# An antibody against MoaE, side chain by side chain

Our target was MoaE from Bdellovibrio, a protein of molybdenum cofactor biosynthesis. The site centred on its Ile54, Val56 and Leu57, with His10 and Val85 on one flank and Glu52, Trp125, Trp137 and Arg139 on the other.

Target sequence: MGFIHCEITHEVLSPAKSWDLLQNNTQGAIIWFLGNVRDHNEGQKVTAITYEGISVLGENTLKKICEECHDKWGPDLDFVVVHRVGTLLVGETSIIIGVASPHRVAAYESSRYIIEQIKLRLPIWKKEHYASGKEAWLRGNSLNG

Starting antibody Fv: VH: EVQLVQSGAEVKKPGASVKVSCKASGYTFTDFGIYWVRQAPGQGLEWIGEIDPQTGETNFNEKFKSRATLTVDTSTSTAYLELSSLRSEDTAVYYCARLPFFDYWGQGTLVTVSS VL: DIQMTQSPSSLSASVGDRVTITCKASQNVDLWLAWFQQKPGKAPKGLIRSADTLQSGVPSRFSGSGSGTDFTLTISSLQPEDFATYYCQQDNNLPFTFGQGTKVEIK

Predicted starting complex, target first:
């Protein structure tokens, strides 16, 4: 069974650290996705996004999603999935998804599956901070908006 | 205004089952999780489990996993805790609360188990 | 299971006093620590999440600090309505576990 690292953290995300976790000489393809906080939503200027959640509930969901990929595309897939919580400024990375595979088709298929399942299942909440001052809690992780 | 309203007190005999309801109003029910704890008389708090109404996924305290069932009815915005094979030590006030913030709580449901 | 130990079990203090309650985890829980207030006959009320984040509507006299295994709830100037029992809870690991509680009594 391949390596799975799933984490919900207050720490600033490090693509370099995530890269080091996926180093495996038996893997031929690596797919990376990085989600960053943008400076606007629906025509309004965003100054920050606050994400909240309960780490173990989110981490368990991420792990289940990665295990489903092992069932669908084989046991040799390695995964890193890290979502940041707390208040993130524009340009900061909110999510890192890495998939390493012996073959590129399984890597692409798993990466797509993980992204779509996170949108549907990861229990993260967000509060967008607009320049106007309006704020409300919504169900939504980095990939919902 | 957000409210969680629980079903009324129950008196049960050992070996029976109880089903406690938690009806939510004032928000989109499927947007937040439901968390269940209990408190025996004069005692502290003990976590039972949680359910995500959007996905139906659950997590349990292993102590209760064989006897507890968590469900939701999204059409009535109601969460349910069912606890089977009741014992006297299950006598407690049972609370539901909203995740992830623990910001709204039900009023509690006293379940008394006596022979 | 992660054991949460609160100190003291109870305390008496006067209105206006600074009150400090500690919570120790049997293993590292990072920042995944919440504080609750419970008055007799009432449901618990969330005070603090993620070790130091004040819940909406909670007075600023409440504050939390700590990380890892050692956490503190502070009431900077005790008010009559703060007479209650206080609990910590970790949510780093399942099962979620609570401290045994700290009863705060007004002199």
């Amino acid at each position: 069974m391949g390596f799975i690292h799933c984490e919900i953290t207050h720490e600033v995300l490090s693509p370099a650290k995530s890269w080091d976790l996926l180093q495996n000489n038996t893997q031929g393809a690596i797919i990376w996705f990085l989600g960053n906080v943008r400076d606007h939503n629906e025509g309004q200027k965003v100054t920050a996004i606050t994400y909240e959640g309960i780490s173990v509930l989110g981490e368990n969901t991420l792990k289940k999603i990665c295990e489903e990929c092992h069932d669908k595309w084989g046991p040799d897939l390695d995964f890193v999935v890290v979502h940041r919580v707390g208040t993130l400024l524009v340009g900061e990375t909110s999510i890192i998804i890495g998939v390493a595979s012996p073959h590129r088709v399984a890597a692409y298929e798993s990466s797509r599956y993980i992204i779509e399942q996170i949108k549907l299942r990861l229990p993260i909440w967000k509060k967008e901070h607009y320049a106007s001052g309006k704020e409300a809690w919504l169900r939504g992780n980095s990939l919902n908006g | 205004e957000v409210q969680l309203v629980q079903s009324g007190a129950e008196v049960k005999k050992p070996g029976a089952s109880v089903k406690v309801s938690c009806k939510a109003s004032g928000y989109t029910f499927t947007d937040f999780g439901i968390y269940w704890v209990r408190q025996a008389p004069g005692q502290g708090l003990e976590w039972i489990g949680e359910i995500d109404p959007q996905t139906g996924e659950t997590n349990f305290n292993e102590k209760f996993k064989s006897r507890a069932t968590l469900t939701v009815d999204t059409s009535t915005s109601t969460a349910y805790l069912e606890l089977s094979s009741l014992r006297s030590e299950d006598t407690a006030v049972y609370y539901c609360a909203r995740l992830p913030f623990f910001d709204y709580w039900g009023q509690g449901t006293l379940v008394t188990v006596s022979s | 299971d992660i054991q949460m130990t609160q100190s003291p079990s109870s305390l008496s203090a006067s209105v206006g006093d600074r009150v400090t309650i500690t919570c120790k985890a049997s293993q590292n829980v990072d920042l995944w620590l919440a504080w609750f207030q419970q008055k007799p006959g009432k449901a618990p009320k969330g005070l603090i999440r993620s070790a130091d984040t004040l819940q909406s509507g909670v007075p600023s006299r409440f504050s939390g600090s700590g990380s890892g295994t050692d956490f503190t709830l502070t009431i900077s100037s005790l008010q009559p309505e703060d007479f209650a029992t206080y609990y910590c809870q970790q949510d780093n690991n399942l099962p979620f576990t609570f401290g045994q509680g700290t009863k705060v009594e007004i002199k």

Numbering runs sequentially along each chain. Antibody residues carry VH or VL, and unlabelled residues belong to the target. Every structure and binding effect here was computed and would need experimental confirmation. Each round was compared with the parent sequence, the best design up to then.

## Around Ser55 and Leu57

We began in CDR-L3 with VL Asn92Phe, which, taken alone, was predicted to bind about as tightly as the parent sequence. Both side chains only grazed Ser55 and Val56, so the ring apparently found little to grip.

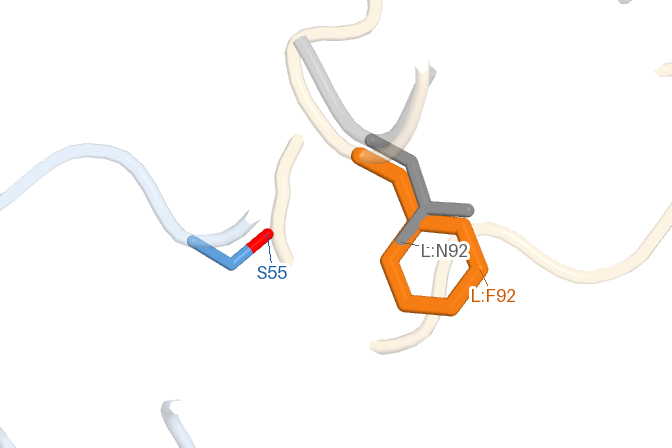
VL Asn92Phe beside Ser55, with the old side chain gray, the new one orange and target residues blue, as in all close-ups. Dashes in these pictures mark polar contacts in a single prediction; only those that persist from model to model count as bonds in the text.

With VH Glu50Leu, in CDR-H2, the modelled complex stayed about as stable as before. Leucine lay against Leu57 just as glutamate had. Any benefit from the greasier contact may have been offset by losses elsewhere, including the salt bridge from VH Glu57 to Arg121.

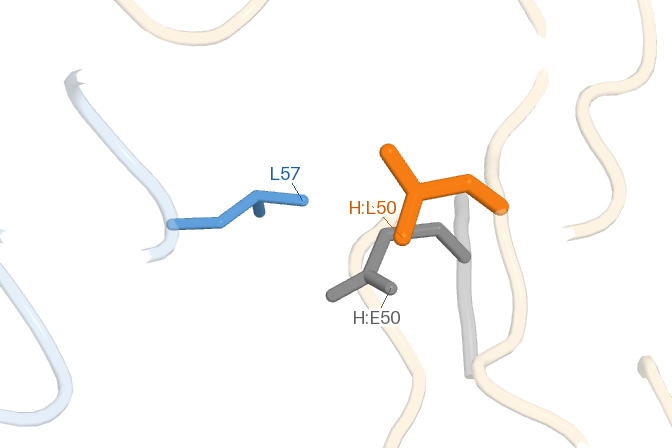
VH Glu50Leu next to Leu57.

## CDR-H3 and its neighbours

As far as predicted binding went, VH Asp52Ser + VH Phe101Val was highly detrimental. In CDR-H2, serine gave up the aspartate's salt bridge to Arg139. In CDR-H3, valine kept the phenylalanine's contact with Glu52 but no longer reached Trp137. Either loss could have mattered, and this round could not separate them.

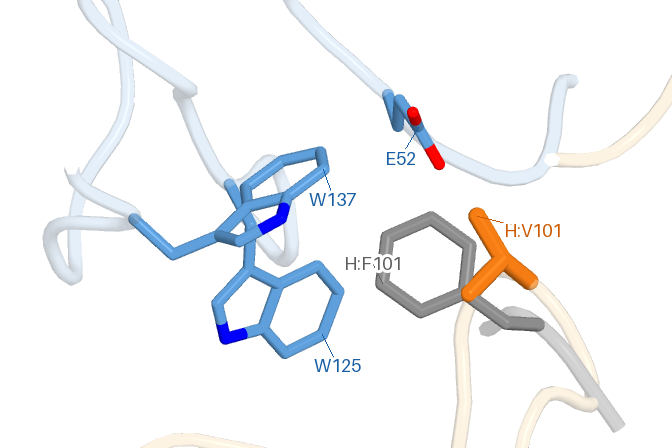
VH Phe101Val with Glu52, Trp125 and Trp137.

Next came VH Pro100Glu, which on its own was expected to bind far less tightly. Proline had nestled against Ile54 and Trp125, whereas the variant could not be placed reliably on the target. Plausibly, a flexible acid suited neither the loop's shape nor this nonpolar patch near Glu52.

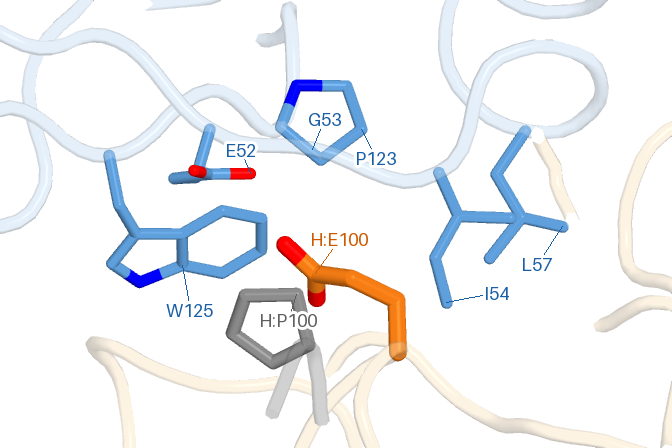
VH Pro100Glu laid onto the parent's pose, among Glu52, Gly53, Ile54, Leu57, Pro123 and Trp125.

## Charges facing Leu57 and Glu52

Owing to VH Glu50Asn, the predicted complex strengthened, and this became the parent sequence. Asparagine still touched Leu57, while some contacts elsewhere disappeared, so the contacts did not explain the gain. Leucine had also removed the charge, without benefit; perhaps the position preferred something both uncharged and polar.

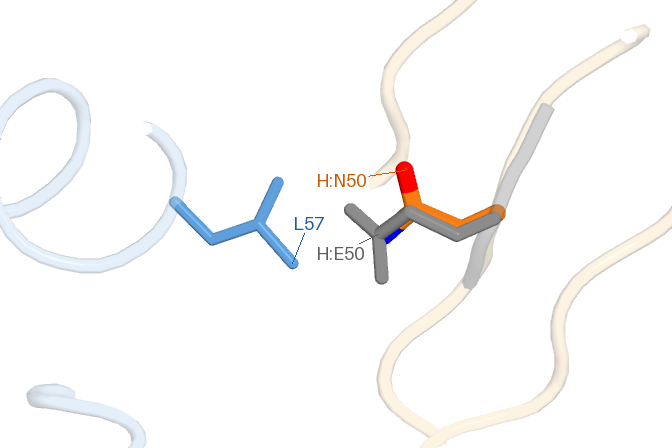
VH Glu50Asn next to Leu57.

For computed binding, the framework substitution VL Arg49Asn was severely detrimental. Arginine had formed a salt bridge with Glu52, and with the short, neutral asparagine no dependable binding arrangement emerged. That suggested the charge pair helped anchor the antibody.

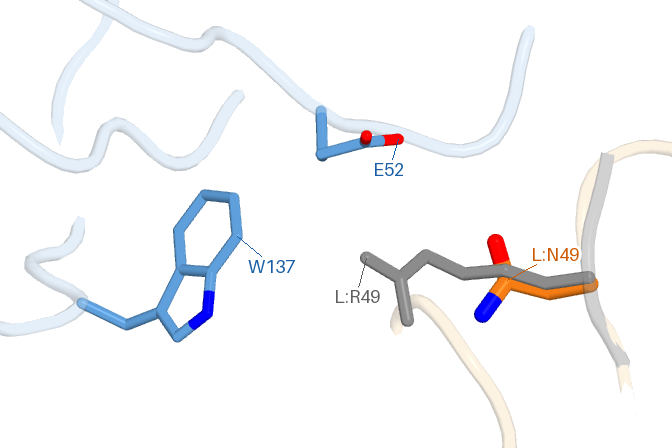
VL Arg49Asn laid onto the parent's pose, near Glu52 and Trp137.

## The ridge from Ile54 to Leu57

Back in CDR-L3, the VL Phe96Met variant was predicted to hold the target about as tightly as the parent sequence. The ring had spanned Ile54, Val56 and Leu57; methionine retained only Leu57. Meanwhile VL Trp32 regained contact with Ile54 and a hydrogen bond to Ser55, possibly compensating.

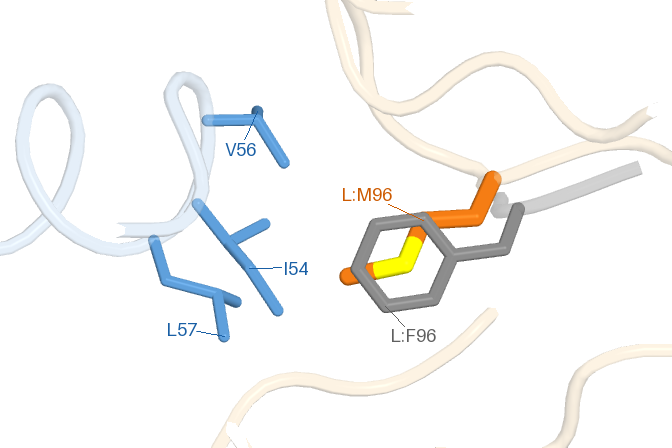
VL Phe96Met against Ile54, Val56 and Leu57.

With VL Leu94Met + VL Phe96Arg, the modelled complex weakened sharply. Methionine preserved the leucine's contact with Val56, but arginine kept only Leu57, and VH Phe102 came off Ile54. A charge against this hydrophobic ridge was the likelier culprit, although neither substitution was tested alone.

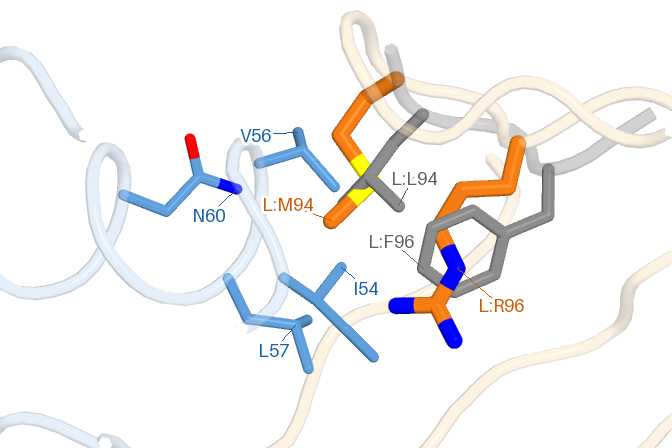
VL Leu94Met + VL Phe96Arg with Ile54, Val56, Leu57 and Asn60.

VH Phe102Asn + VL Asn92Gly was detrimental to predicted binding. The CDR-H3 phenylalanine had rested on Ile54, and its replacement found no lasting contact. Glycine, like the asparagine before it, merely skimmed Ser55 and Val56. Lost hydrophobic cover was a reasonable explanation, though glycine might also have loosened CDR-L3.

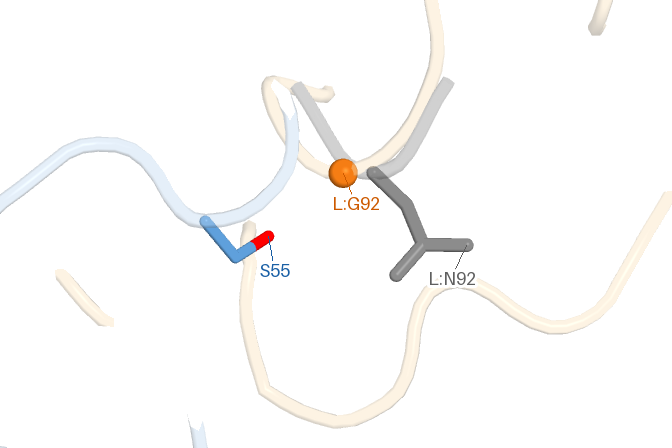
VL Asn92Gly beside Ser55.

Taken alone, VL Leu94Arg was expected to bind much less tightly than the parent sequence. Arginine still lay on Val56, and contacts were even added elsewhere. But touching a residue does not mean suiting it: a charged group beside valine probably gave up water with little in return.

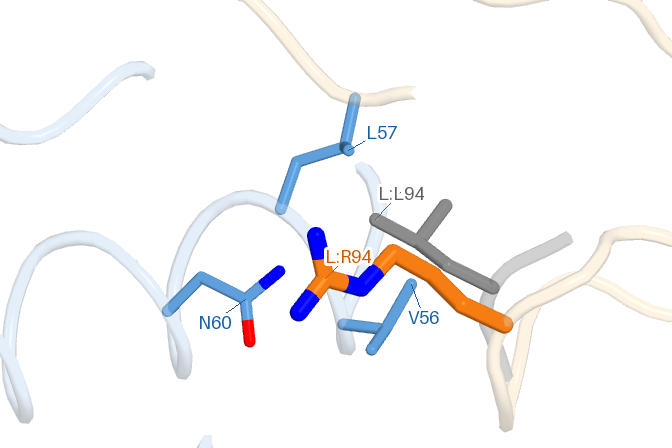
VL Leu94Arg near Val56, Leu57 and Asn60.

Owing to VL Phe96Tyr, the computed complex weakened. Tyrosine held on to Ile54 and Val56 but lost Leu57. Its added hydroxyl may have been awkward to accommodate on a surface that had tolerated the flexible, nonpolar methionine.

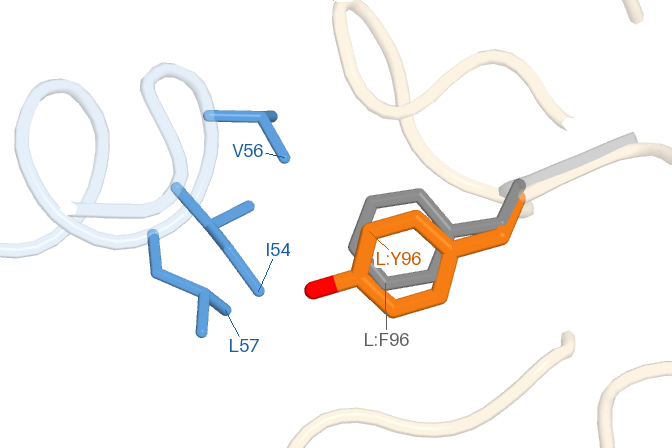
VL Phe96Tyr against Ile54, Val56 and Leu57.

## Between Ile54 and the target's tryptophans

In CDR-H3, VH Phe101Pro was detrimental to modelled binding. Proline kept Glu52 and Trp137 and added Trp125, yet VH Phe102 lost Ile54. Proline may have reshaped the loop and, like valine earlier, it lacked an aromatic face for Trp137.

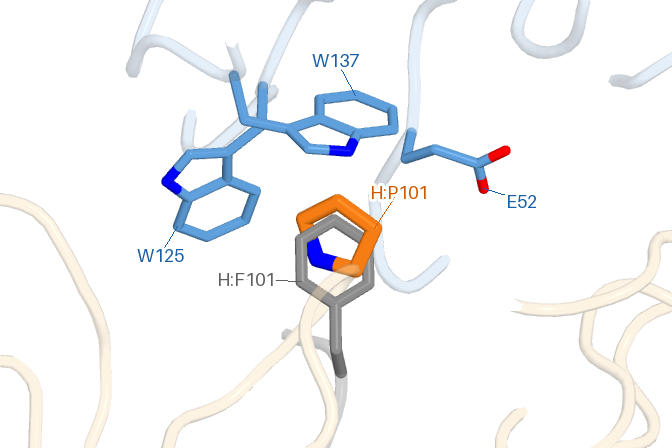
VH Phe101Pro with Glu52, Trp125 and Trp137.

The CDR-L3 variant VL Asp91Leu was predicted to bind more tightly, and it became the parent sequence. Aspartate had pressed against Ile54, whereas leucine only brushed Ile54, Ser55 and Val56. The benefit may have come from removing an acid beside a hydrophobic residue, or indirectly, since VL Trp32 recovered Ile54 and its hydrogen bond to Ser55.

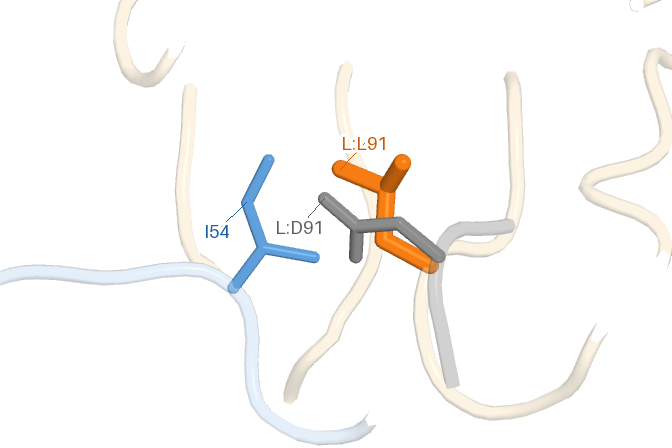
VL Asp91Leu next to Ile54.

With VH Phe32Trp + VH Leu99Ile, the modelled complex strengthened, and both were carried forward. In CDR-H1, tryptophan kept the phenylalanine's contact with Trp125 and extended to Trp137. In CDR-H3, isoleucine stayed on Ile54, while neighbouring VH Pro100 picked up Gly53. The broader aromatic contact was an appealing explanation, but the credit belonged to the pair.

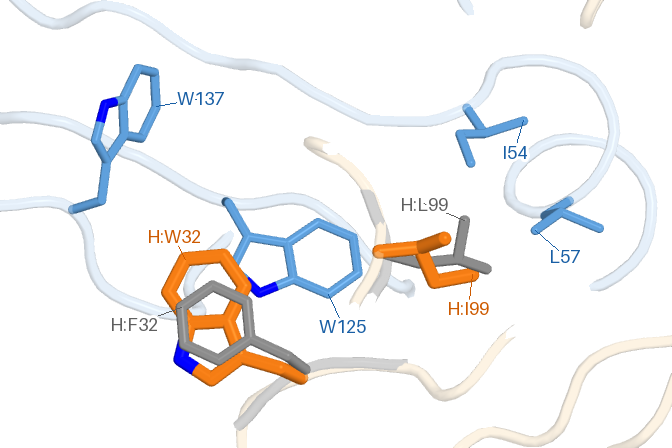
VH Phe32Trp + VH Leu99Ile with Ile54, Leu57, Trp125 and Trp137.

## The light chain from His10 to Val56

As far as predicted binding went, VL Trp32Ile + VL Leu91Arg was neutral. The CDR-L1 tryptophan had covered His10, Ser55 and Val85 and hydrogen-bonded to Ser55; isoleucine scarcely reached His10. Arginine, like leucine, made only glancing contact near Ile54. The contacts did not explain why so much could be lost at no apparent cost.

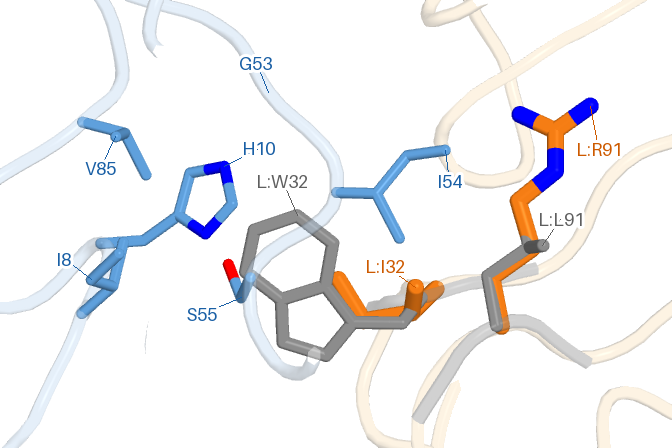
VL Trp32Ile + VL Leu91Arg with Ile8, His10, Gly53, Ile54, Ser55 and Val85.

Taken together, VL Asn92Leu + VL Phe96Ala was expected to bind about as tightly as the parent sequence. Leucine remained peripheral, now also grazing Glu59, and alanine lost the ring's hold on the ridge. New hydrogen bonds, from the VH Thr58 backbone to Lys64, VH Asn59 to Asn60 and VL Trp32 to the Ile8 backbone, may have made up the difference.

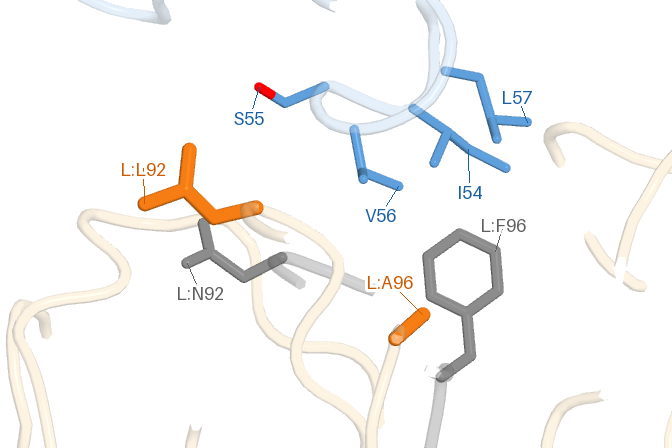
VL Asn92Leu + VL Phe96Ala with Ile54, Ser55, Val56 and Leu57.

## What this surface asked of a binder

The best design overall carried VH Phe32Trp + VH Glu50Asn + VH Leu99Ile + VL Asp91Leu. It had a confidently modelled interface and was predicted to bind far better than the starting antibody.

Final sequence: VH: EVQLVQSGAEVKKPGASVKVSCKASGYTFTDWGIYWVRQAPGQGLEWIGNIDPQTGETNFNEKFKSRATLTVDTSTSTAYLELSSLRSEDTAVYYCARIPFFDYWGQGTLVTVSS VL: DIQMTQSPSSLSASVGDRVTITCKASQNVDLWLAWFQQKPGKAPKGLIRSADTLQSGVPSRFSGSGSGTDFTLTISSLQPEDFATYYCQQLNNLPFTFGQGTKVEIK

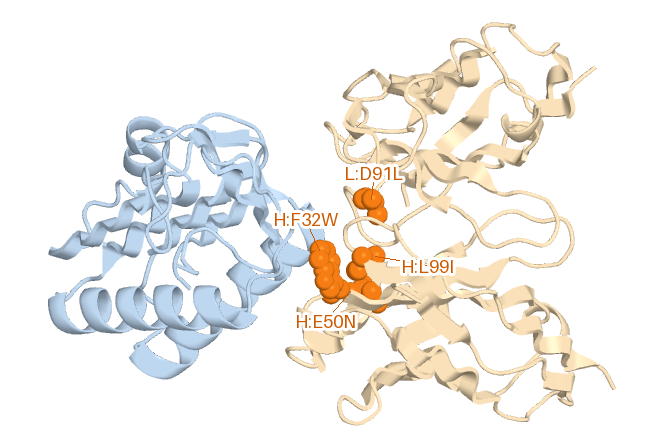
The whole final complex, with the target pale blue, the antibody pale orange and side chains that differ from the start as orange spheres.

The predictions favored a nonpolar centre, with VH Ile99, VH Pro100 and VH Phe102 around Ile54, and VL Leu94 on Val56. They favored aromatics facing the target's tryptophans: VH Phe101 and, as part of a paired substitution, VH Trp32. Charges suited places where they had partners, most clearly VL Arg49 with Glu52 and possibly VH Asp52 with Arg139. Beside the ridge, VH Asn50 and VL Leu91 were preferred to the original acids.

VL position 92 seemed permissive, and even the rings of VL Trp32 and VL Phe96 proved replaceable in some contexts. What the predictions argued against was arginine at VL 94 and probably VL 96, tyrosine at VL 96, glutamate at VH 100, proline at VH 101, and giving up the salt bridge to Glu52.